# Substitutions in a nanobody directed at a Lentzea transcriptional activator domain-containing protein

Target, a transcriptional activator domain-containing protein from Lentzea (possibly one domain of it): MCEAEITEVRARYVHNLLALGELRLVTADPVQAWRLADRALRLEPFEPRGHRLALAAALRARNPQRTAETRARVLDSLRQLGVRPDPATEILLRQSVSS

Starting binder, a nanobody numbered sequentially like the target: QVQLQESGGGLVQAGGSLRLSCAASGNILSLGTMGWYRQAPGKERELVASISSGGSTNYADSVKGRFTISRDNAKNTVYLQMNSLKPEDTAVYYCAAASVPLAGSLVRDLILYMYWGQGTQVTVSS

Here is the predicted structure of the unmutated complex.
């Protein structure tokens, strides 16, 4: 398998993890949604969809420790890239501050 | 990566009408729920209307009978027809989407909407 095909396969796998995670988020398994986002982010650390799913899943699970960890991870990634969060990520970051 | 683009905002006199549009682009997949939220200065962002891929709609009580949400699946576009506008409808209107269908109270939970537009200003003068 050539390098371009490996990259495409990884991108499809990450997409599938995130799509399944989004489904888990609304069907009452936010812990699994978070784990799927975490796995996606281990492969693609800067993927905004993975950041959003991880934040939303931690918030829906009502887990303050995981929410704080996830917030820190996302902010660190944005800092490393030197970018501002997109509108959806910004909403979730704001929600993650309340406790 | 899905991007949402709002259009149709502006200034209108009380009693007037506006039609907002939200087009989805990028890695376009079937979005299970699309909708409109609004936020007035100093207030929380609130659901205005939502529509599922199956056609089920929800409206805030304050807009029922005046606003109509509709969806063009071929263009991946959602519309908000706003009639009989009042000064209290003045807000930034945001398009939002979830990848899966939302039902019941879930349609009002902001954290379930993974995609958001930048917003369009609607101003209703008295």
């Amino acid at each position: 398998m050539c390098e371009a095909e490996i990259t495409e396969v990884r991108a499809r796998y990450v997409h599938n993890l995130l799509a399944l995670g989004e489904l888990r988020l609304v069907t009452a398994d936010p812990v699994q949604a978070w784990r799927l986002a975490d796995r996606a982010l281990r492969l693609e650390p800067f993927e905004p969809r993975g950041h959003r799913l991880a934040l939303a899943a931690a918030l829906r699970a009502r887990n303050p420790q995981r929410t704080a960890e996830t917030r820190a991870r996302v902010l660190d990634s944005l800092r490393q890239l030197g970018v501002r969060p997109d509108p959806a990520t910004e909403i979730l970051l704001r929600q993650s501050v309340s406790s | 990566q899905v991007q949402l683009q709002e259009s149709g905002g502006g200034l209108v006199q009380a009693g007037g009408s506006l039609r907002l549009s939200c087009a989805a682009s990028g890695n376009i997949l079937s979005l299970g729920t699309m909708g409109w939220y609004r936020q007035a200065p100093g207030k929380e962002r609130e659901l205005v209307a939502s529509i599922s891929s199956g056609g089920s709609t929800n409206y805030a009580d304050s807009v029922k009978g005046r606003f109509t949400i509709s969806r063009d699946n071929a263009k991946n576009t959602v519309y908000l027809q706003m009639n009989s506008l009042k000064p209290e409808d003045t807000a930034v209107y945001y398009c939002a989407a979830a990848s899966v269908p939302l039902a019941g109270s879930l349609v009002r939970d902001l954290i379930l909407y993974m995609y958001w537009g930048q917003g369009t200003q609607v101003t209703v003068s008295s």

The site was largely helical, with hydrophobic patches bordered by charged residues, and the binder engaged it mainly through CDR3. Binder V100, L102 and L112 covered the patch formed by target L23, L25 and V26, while binder I111 and M114 lay against other helices of the site. Binder S99, D109 and Y115 made polar contacts, and framework R45 and W116 met the target around I91.

All structures and changes in binding described here were computed, and none was measured experimentally.

## 1. V100G+D109I

Predicted binding by the V100G+D109I variant trailed far behind that of the starting design, which remained the current lead. Binder V100 had rested against target L23 and V26, and binder D109 had formed a salt bridge with target R60. The variant could not be placed reliably, but losing either the hydrophobic side chain or the charge could have been responsible.

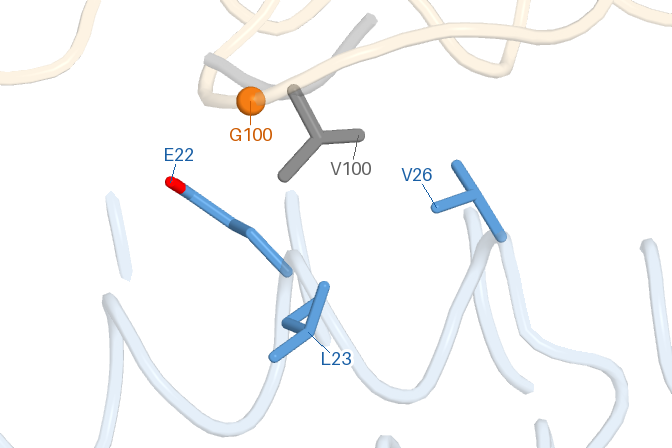
V100G overlaid on the earlier pose, with the old side chain gray, the new one orange and target E22, L23 and V26 blue. In every panel, a dashed line is a polar contact in that particular model; only those that persist from model to model count as bonds in the text.

## 2. L106A+Y115F

Given L106A+Y115F, binding was expected to diminish. Binder A106 lost the leucine's marginal contact with target V26 and R60. Binder F115 still lay against target R49 but no longer hydrogen-bonded to it, suggesting a role for the tyrosine hydroxyl.

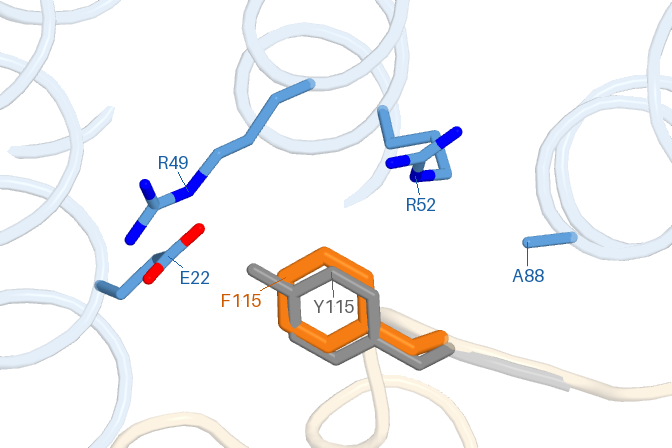
Y115F beside target E22, R49, R52 and A88.

## 3. L106N+I111L

With L106N+I111L, the complex was predicted to be about as stable as before, and neither substitution was kept. Binder N106 gained a hydrogen bond to the backbone of target V26. Binder I111 had contacted target L59, R60, L92 and Q95, whereas leucine reached only L59, so gain and loss may have cancelled.

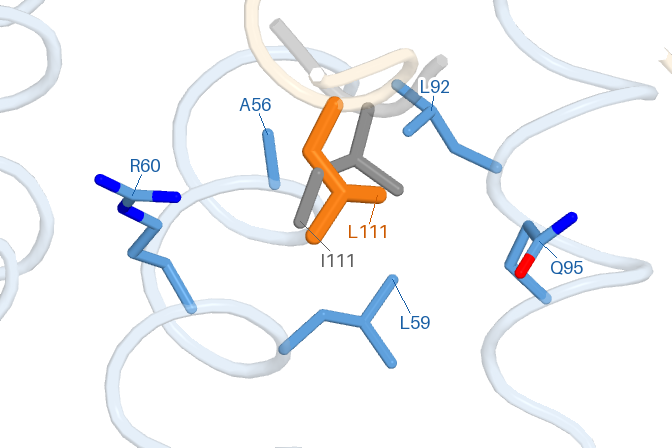
I111L among target A56, L59, R60, L92 and Q95.

## 4. L106D+I111W+M114I

Computed binding by the L106D+I111W+M114I variant fell far short of the current lead's, and no dependable complex emerged. Binder L106 had been peripheral, but M114 had contacted target E22, R52 and A56. Bulky tryptophan at binder position 111 or β-branched isoleucine at 114 may have fitted poorly against the helices.

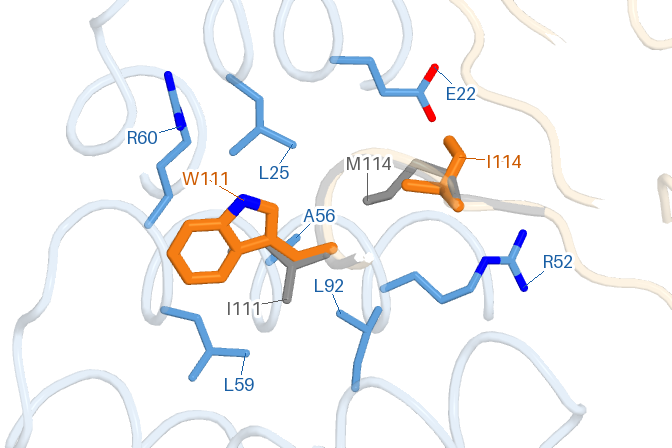
I111W+M114I overlaid on the earlier pose, near target E22, R52, A56, L59 and R60.

## 5. L29F+M114L

Given L29F+M114L, greatly improved binding was expected, and the variant became the current lead. In CDR1, F29 grazed target H15, where leucine had made no steady contact. Binder L114 kept the contact with target E22 and the backbone hydrogen bond to R52, but leaned on L53 in place of R52 and A56. Leucine, less flexible than methionine, may have suited this hydrophobic surface, although the substitutions were not separated. In this design, binder Y115 also hydrogen-bonded to target E22, while binder D109 only brushed target R60.

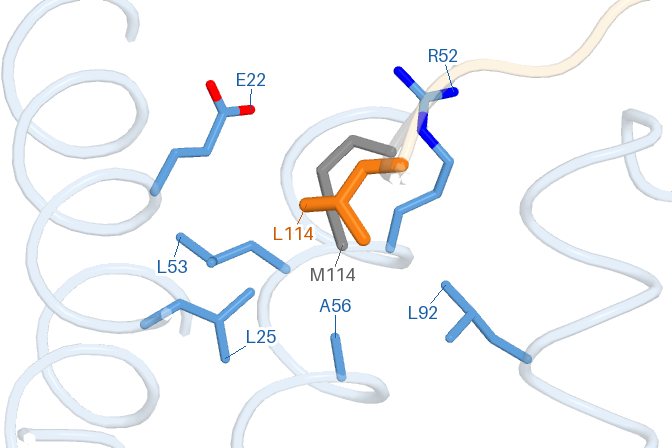
M114L among target E22, L25, R52, L53 and A56.

## 6. F29I+S99D

With F29I+S99D, the modelled complex was less stable and adopted a different pose. Binder I29 lost the light contact with target H15. Binder S99 had hydrogen-bonded to target E22, whereas aspartate only skimmed target Q95. Repulsion from the glutamate may have encouraged the shift.

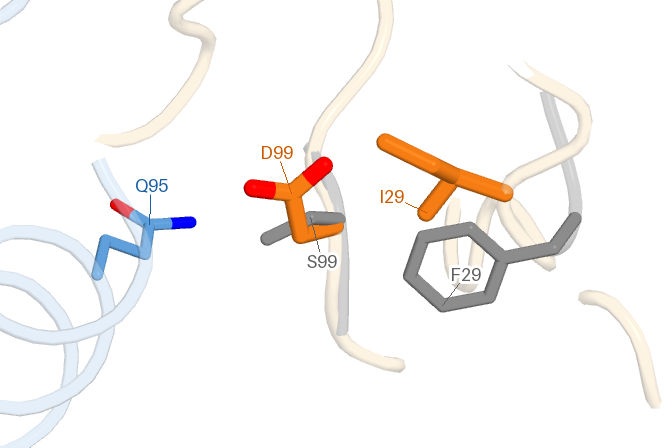
F29I+S99D with target Q95, the old binder overlaid on the new pose.

## 7. N27I+L102W+Y115H

Predicted binding by the N27I+L102W+Y115H variant lagged far behind the current lead's, and its placement was uncertain. Binder N27 had made no steady contact, L102 had covered target V26, and Y115 had linked target E22 and R49. Tryptophan may have been too large, or histidine too short to preserve those hydrogen bonds.

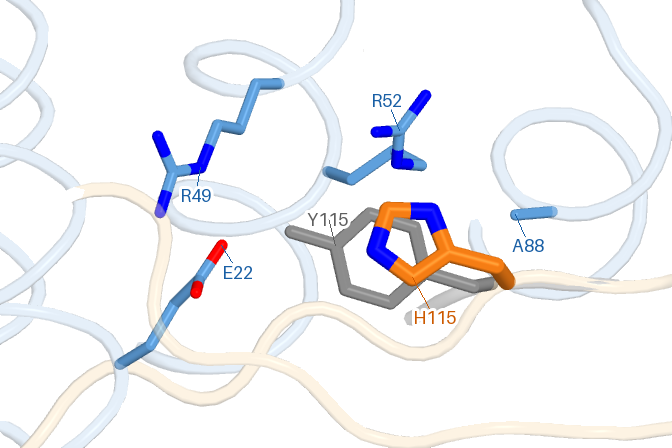
Y115H overlaid on the earlier pose, beside target E22, R49, R52 and A88.

## 8. D109Q+Y115H

Given D109Q+Y115H, sharply diminished binding was expected, with no reliable geometry. Because binder D109 had only brushed target R60, disruption of the tyrosine's hydrogen bonds to target E22 and R49 seemed the likelier cause, though the lost negative charge could also have mattered.

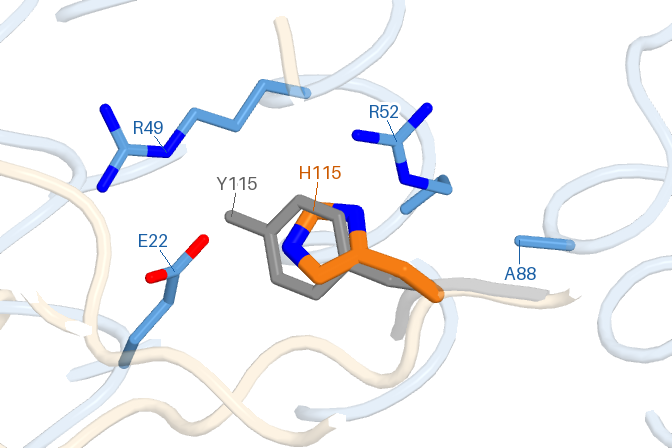
Y115H superimposed on the earlier pose, with target E22, R49 and R52.

## 9. S99N+L112E+Y115R

With S99N+L112E+Y115R, the complex was predicted to be far less stable, and its arrangement was unresolved. Binder L112 had lain against target L25, a poor partner for a carboxylate. Binder S99 and Y115 had both bonded to target E22, and the incoming arginine may also have been repelled by target R49 and R52.

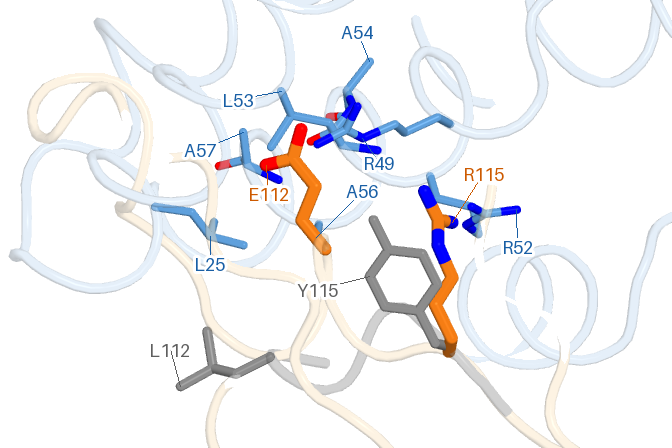
L112E+Y115R overlaid on the earlier pose, near target L25, R49, R52, L53 and A56.

## 10. N27V+L102R+Y115F

Modelled binding by the N27V+L102R+Y115F variant was far below the current lead's, without a trustworthy pose. The hydroxyl of binder Y115 was again removed, and a charged residue replaced the leucine covering target V26. The larger loss than in variant 2 might reflect that arginine, although the backgrounds differed.

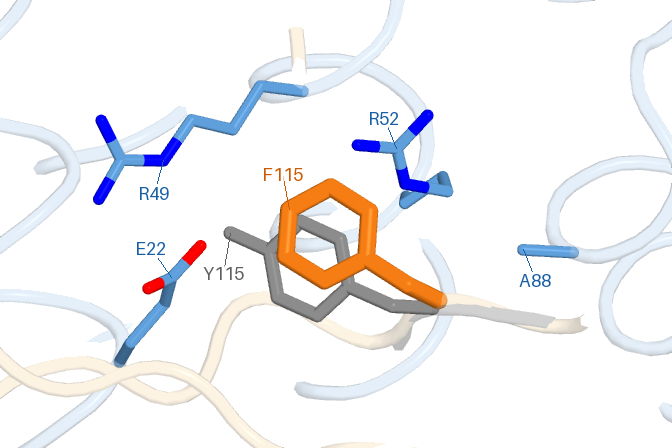
Y115F overlaid on the earlier pose, beside target E22, R49, R52 and A88.

## 11. L106E+L112W

Given L106E+L112W, much weaker binding was expected, and the binder could not be positioned with confidence. Binder L106 had only grazed target V26 and R60, and its replacement had been tolerated in variant 3. Crowding by tryptophan where binder L112 had met target L25 was therefore plausible, though the glutamate could have contributed.

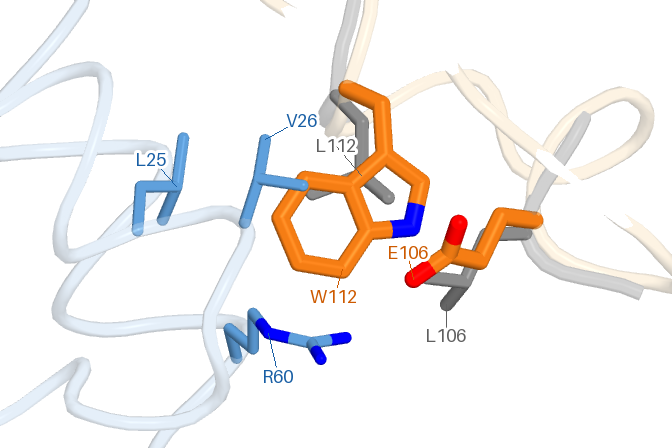
L106E+L112W overlaid on the earlier pose, near target L25, V26 and R60.

## 12. F29T+L102I+L112N

With F29T+L102I+L112N, the computed complex was less stable. Binder T29 lost touch with target H15, and binder I102 scarcely reached target V26. Binder N112 left target L25 for V26 and hydrogen-bonded to R60, which apparently did not repay the lost hydrophobic contacts.

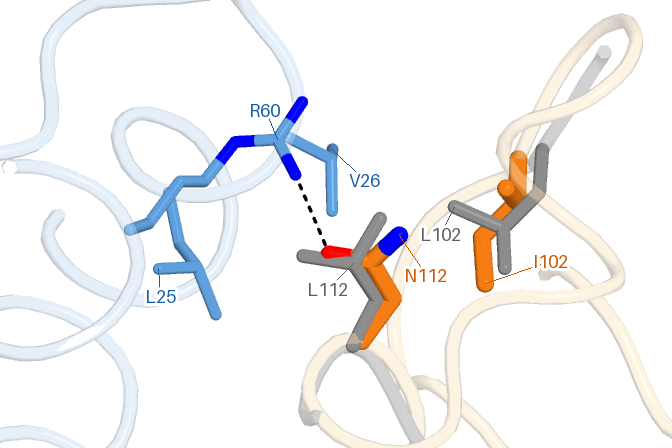
L102I+L112N beside target L25, V26 and R60.

## 13. V100S+L102Y+L112Y

Predicted binding by the V100S+L102Y+L112Y variant trailed the current lead's by a wide margin, and no clear pose was found. The original aliphatic residues had together covered target L23, L25 and V26. A small polar serine and larger tyrosines probably matched this nonpolar patch poorly.

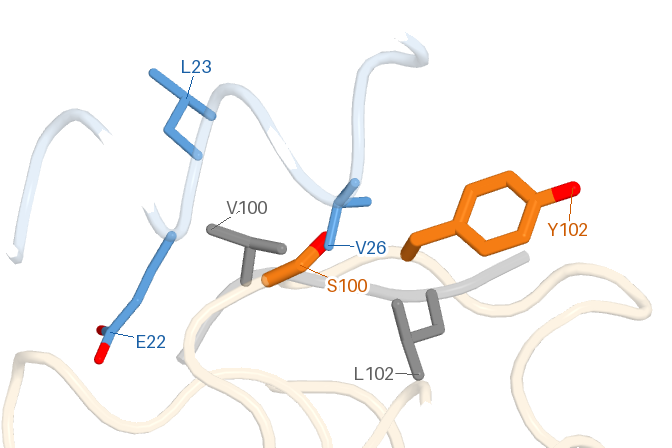
V100S+L102Y overlaid on the earlier pose, near target E22, L23 and V26.

## 14. S99K+L106V+I111T

Given S99K+L106V+I111T, binding was expected to fall steeply, and the new contacts were uncertain. Lysine, despite its complementary charge, may have been too long to replace binder S99 at target E22. Threonine also offered less hydrophobic surface where binder I111 had met target L59, R60 and L92.

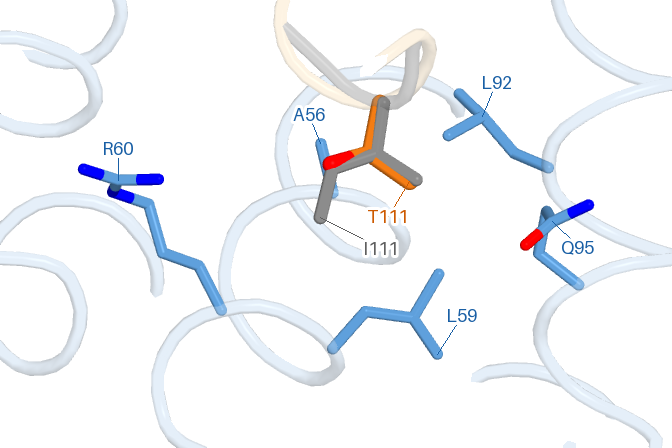
I111T among target A56, L59, R60, L92 and Q95.

## 15. I28T+S53N+A103S

With I28T+S53N+A103S, the complex was predicted to be more stable, and the variant became the current lead. These binder positions, in CDR1, CDR2 and CDR3 respectively, had no persistent contact with the target before or after substitution. Their contacts therefore did not explain the gain.

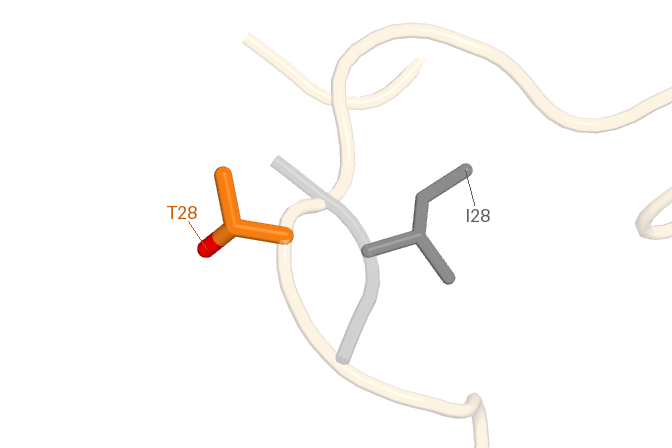
I28T, with no target residue close enough to be drawn.

## 16. S99N+D109S+L110Q

Computed binding by the S99N+D109S+L110Q variant fell far below the current lead's, with no dependable placement. Binder L110 had rested on target I91, a contact for which polar glutamine was probably less suited. The other substitutions could have disturbed the hydrogen bond to target E22 and weakened attraction to target R60.

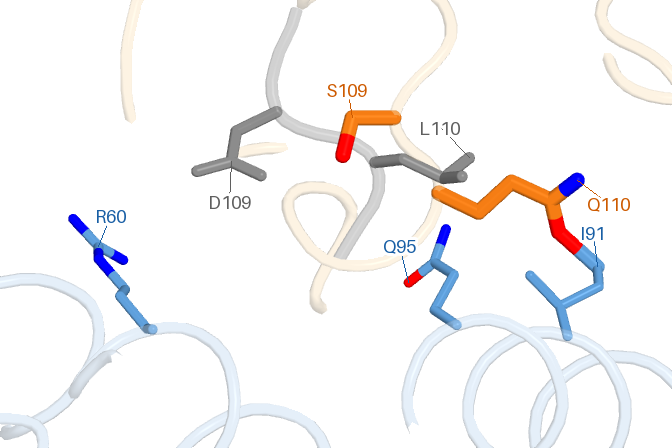
D109S+L110Q near target R60, I91 and Q95.

## 17. L102Y+I111L+L114I

Given L102Y+I111L+L114I, greatly diminished binding was expected, and the pose was undetermined. Leucine at binder position 111 had lost contacts in variant 3 without a net penalty. Tyrosine beside target V26, or altered branching beside target E22 and L53, thus seemed more suspect, and each had already appeared in a much poorer variant.

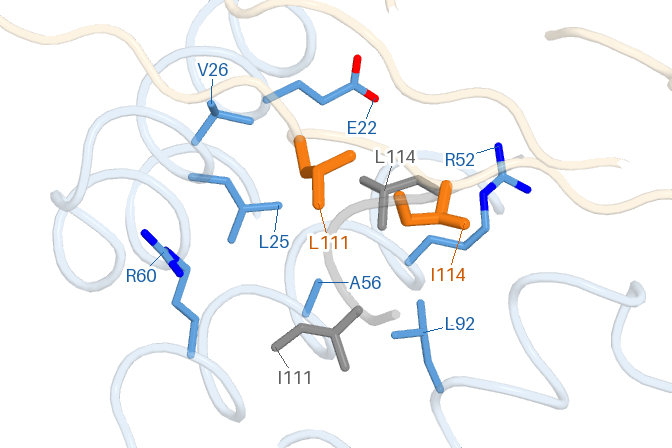
I111L+L114I overlaid on the earlier pose, near target E22, R52, A56, R60 and L92.

## 18. L112F+L114Q

With L112F+L114Q, the modelled complex was far less stable. Binder F112 reached target V26 and R60 as well as L25, while binder Q114 kept its E22 contact and backbone bond to target R52 but lost L53. Elsewhere, binder I111 exchanged target Q95 for A56, binder R45 left target I91, and binder Y115 lost its bond to target E22. These losses apparently outweighed the added contacts.

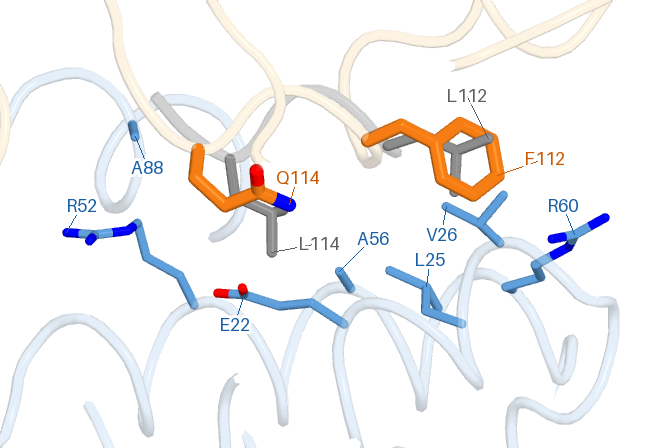
L112F+L114Q among target E22, L25, V26, R52 and R60.

## The resulting design and the preferences of the site

The best design, I28T+L29F+S53N+A103S+M114L, combined variants 5 and 15 and was predicted to bind far better than the starting nanobody, through a confidently modelled interface.

Final sequence: QVQLQESGGGLVQAGGSLRLSCAASGNTFSLGTMGWYRQAPGKERELVASISNGGSTNYADSVKGRFTISRDNAKNTVYLQMNSLKPEDTAVYYCAAASVPLSGSLVRDLILYLYWGQGTQVTVSS

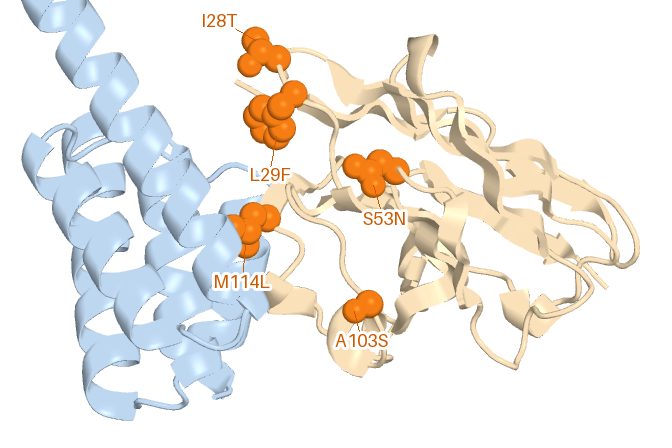
The whole final complex, with the target pale blue, the binder pale orange and side chains that differ from the start as orange spheres.

The predictions favored a mostly aliphatic CDR3 surface. Binder V100, L102 and L112 covered the target's L23, L25 and V26 patch, binder I111 spanned target L59, R60, L92 and Q95, and binder L114 met target L53 while making a backbone hydrogen bond to R52. Binder L110 and framework R45 and W116 gathered around target I91. The favored polar residues carried hydroxyls, with binder S99 bonding to target E22 and binder Y115 to target E22 and R49. Phenylalanine was also retained at binder position 29, despite its marginal contact.

Because substitutions were always combined, these preferences remained inferences. The predictions argued against replacing binder S99 or Y115, shrinking V100, or placing aromatic, polar or charged residues in the aliphatic cluster. Shape appeared to matter as well, since both variants with isoleucine at binder position 114 fared poorly, and new contacts alone did not ensure better predicted binding.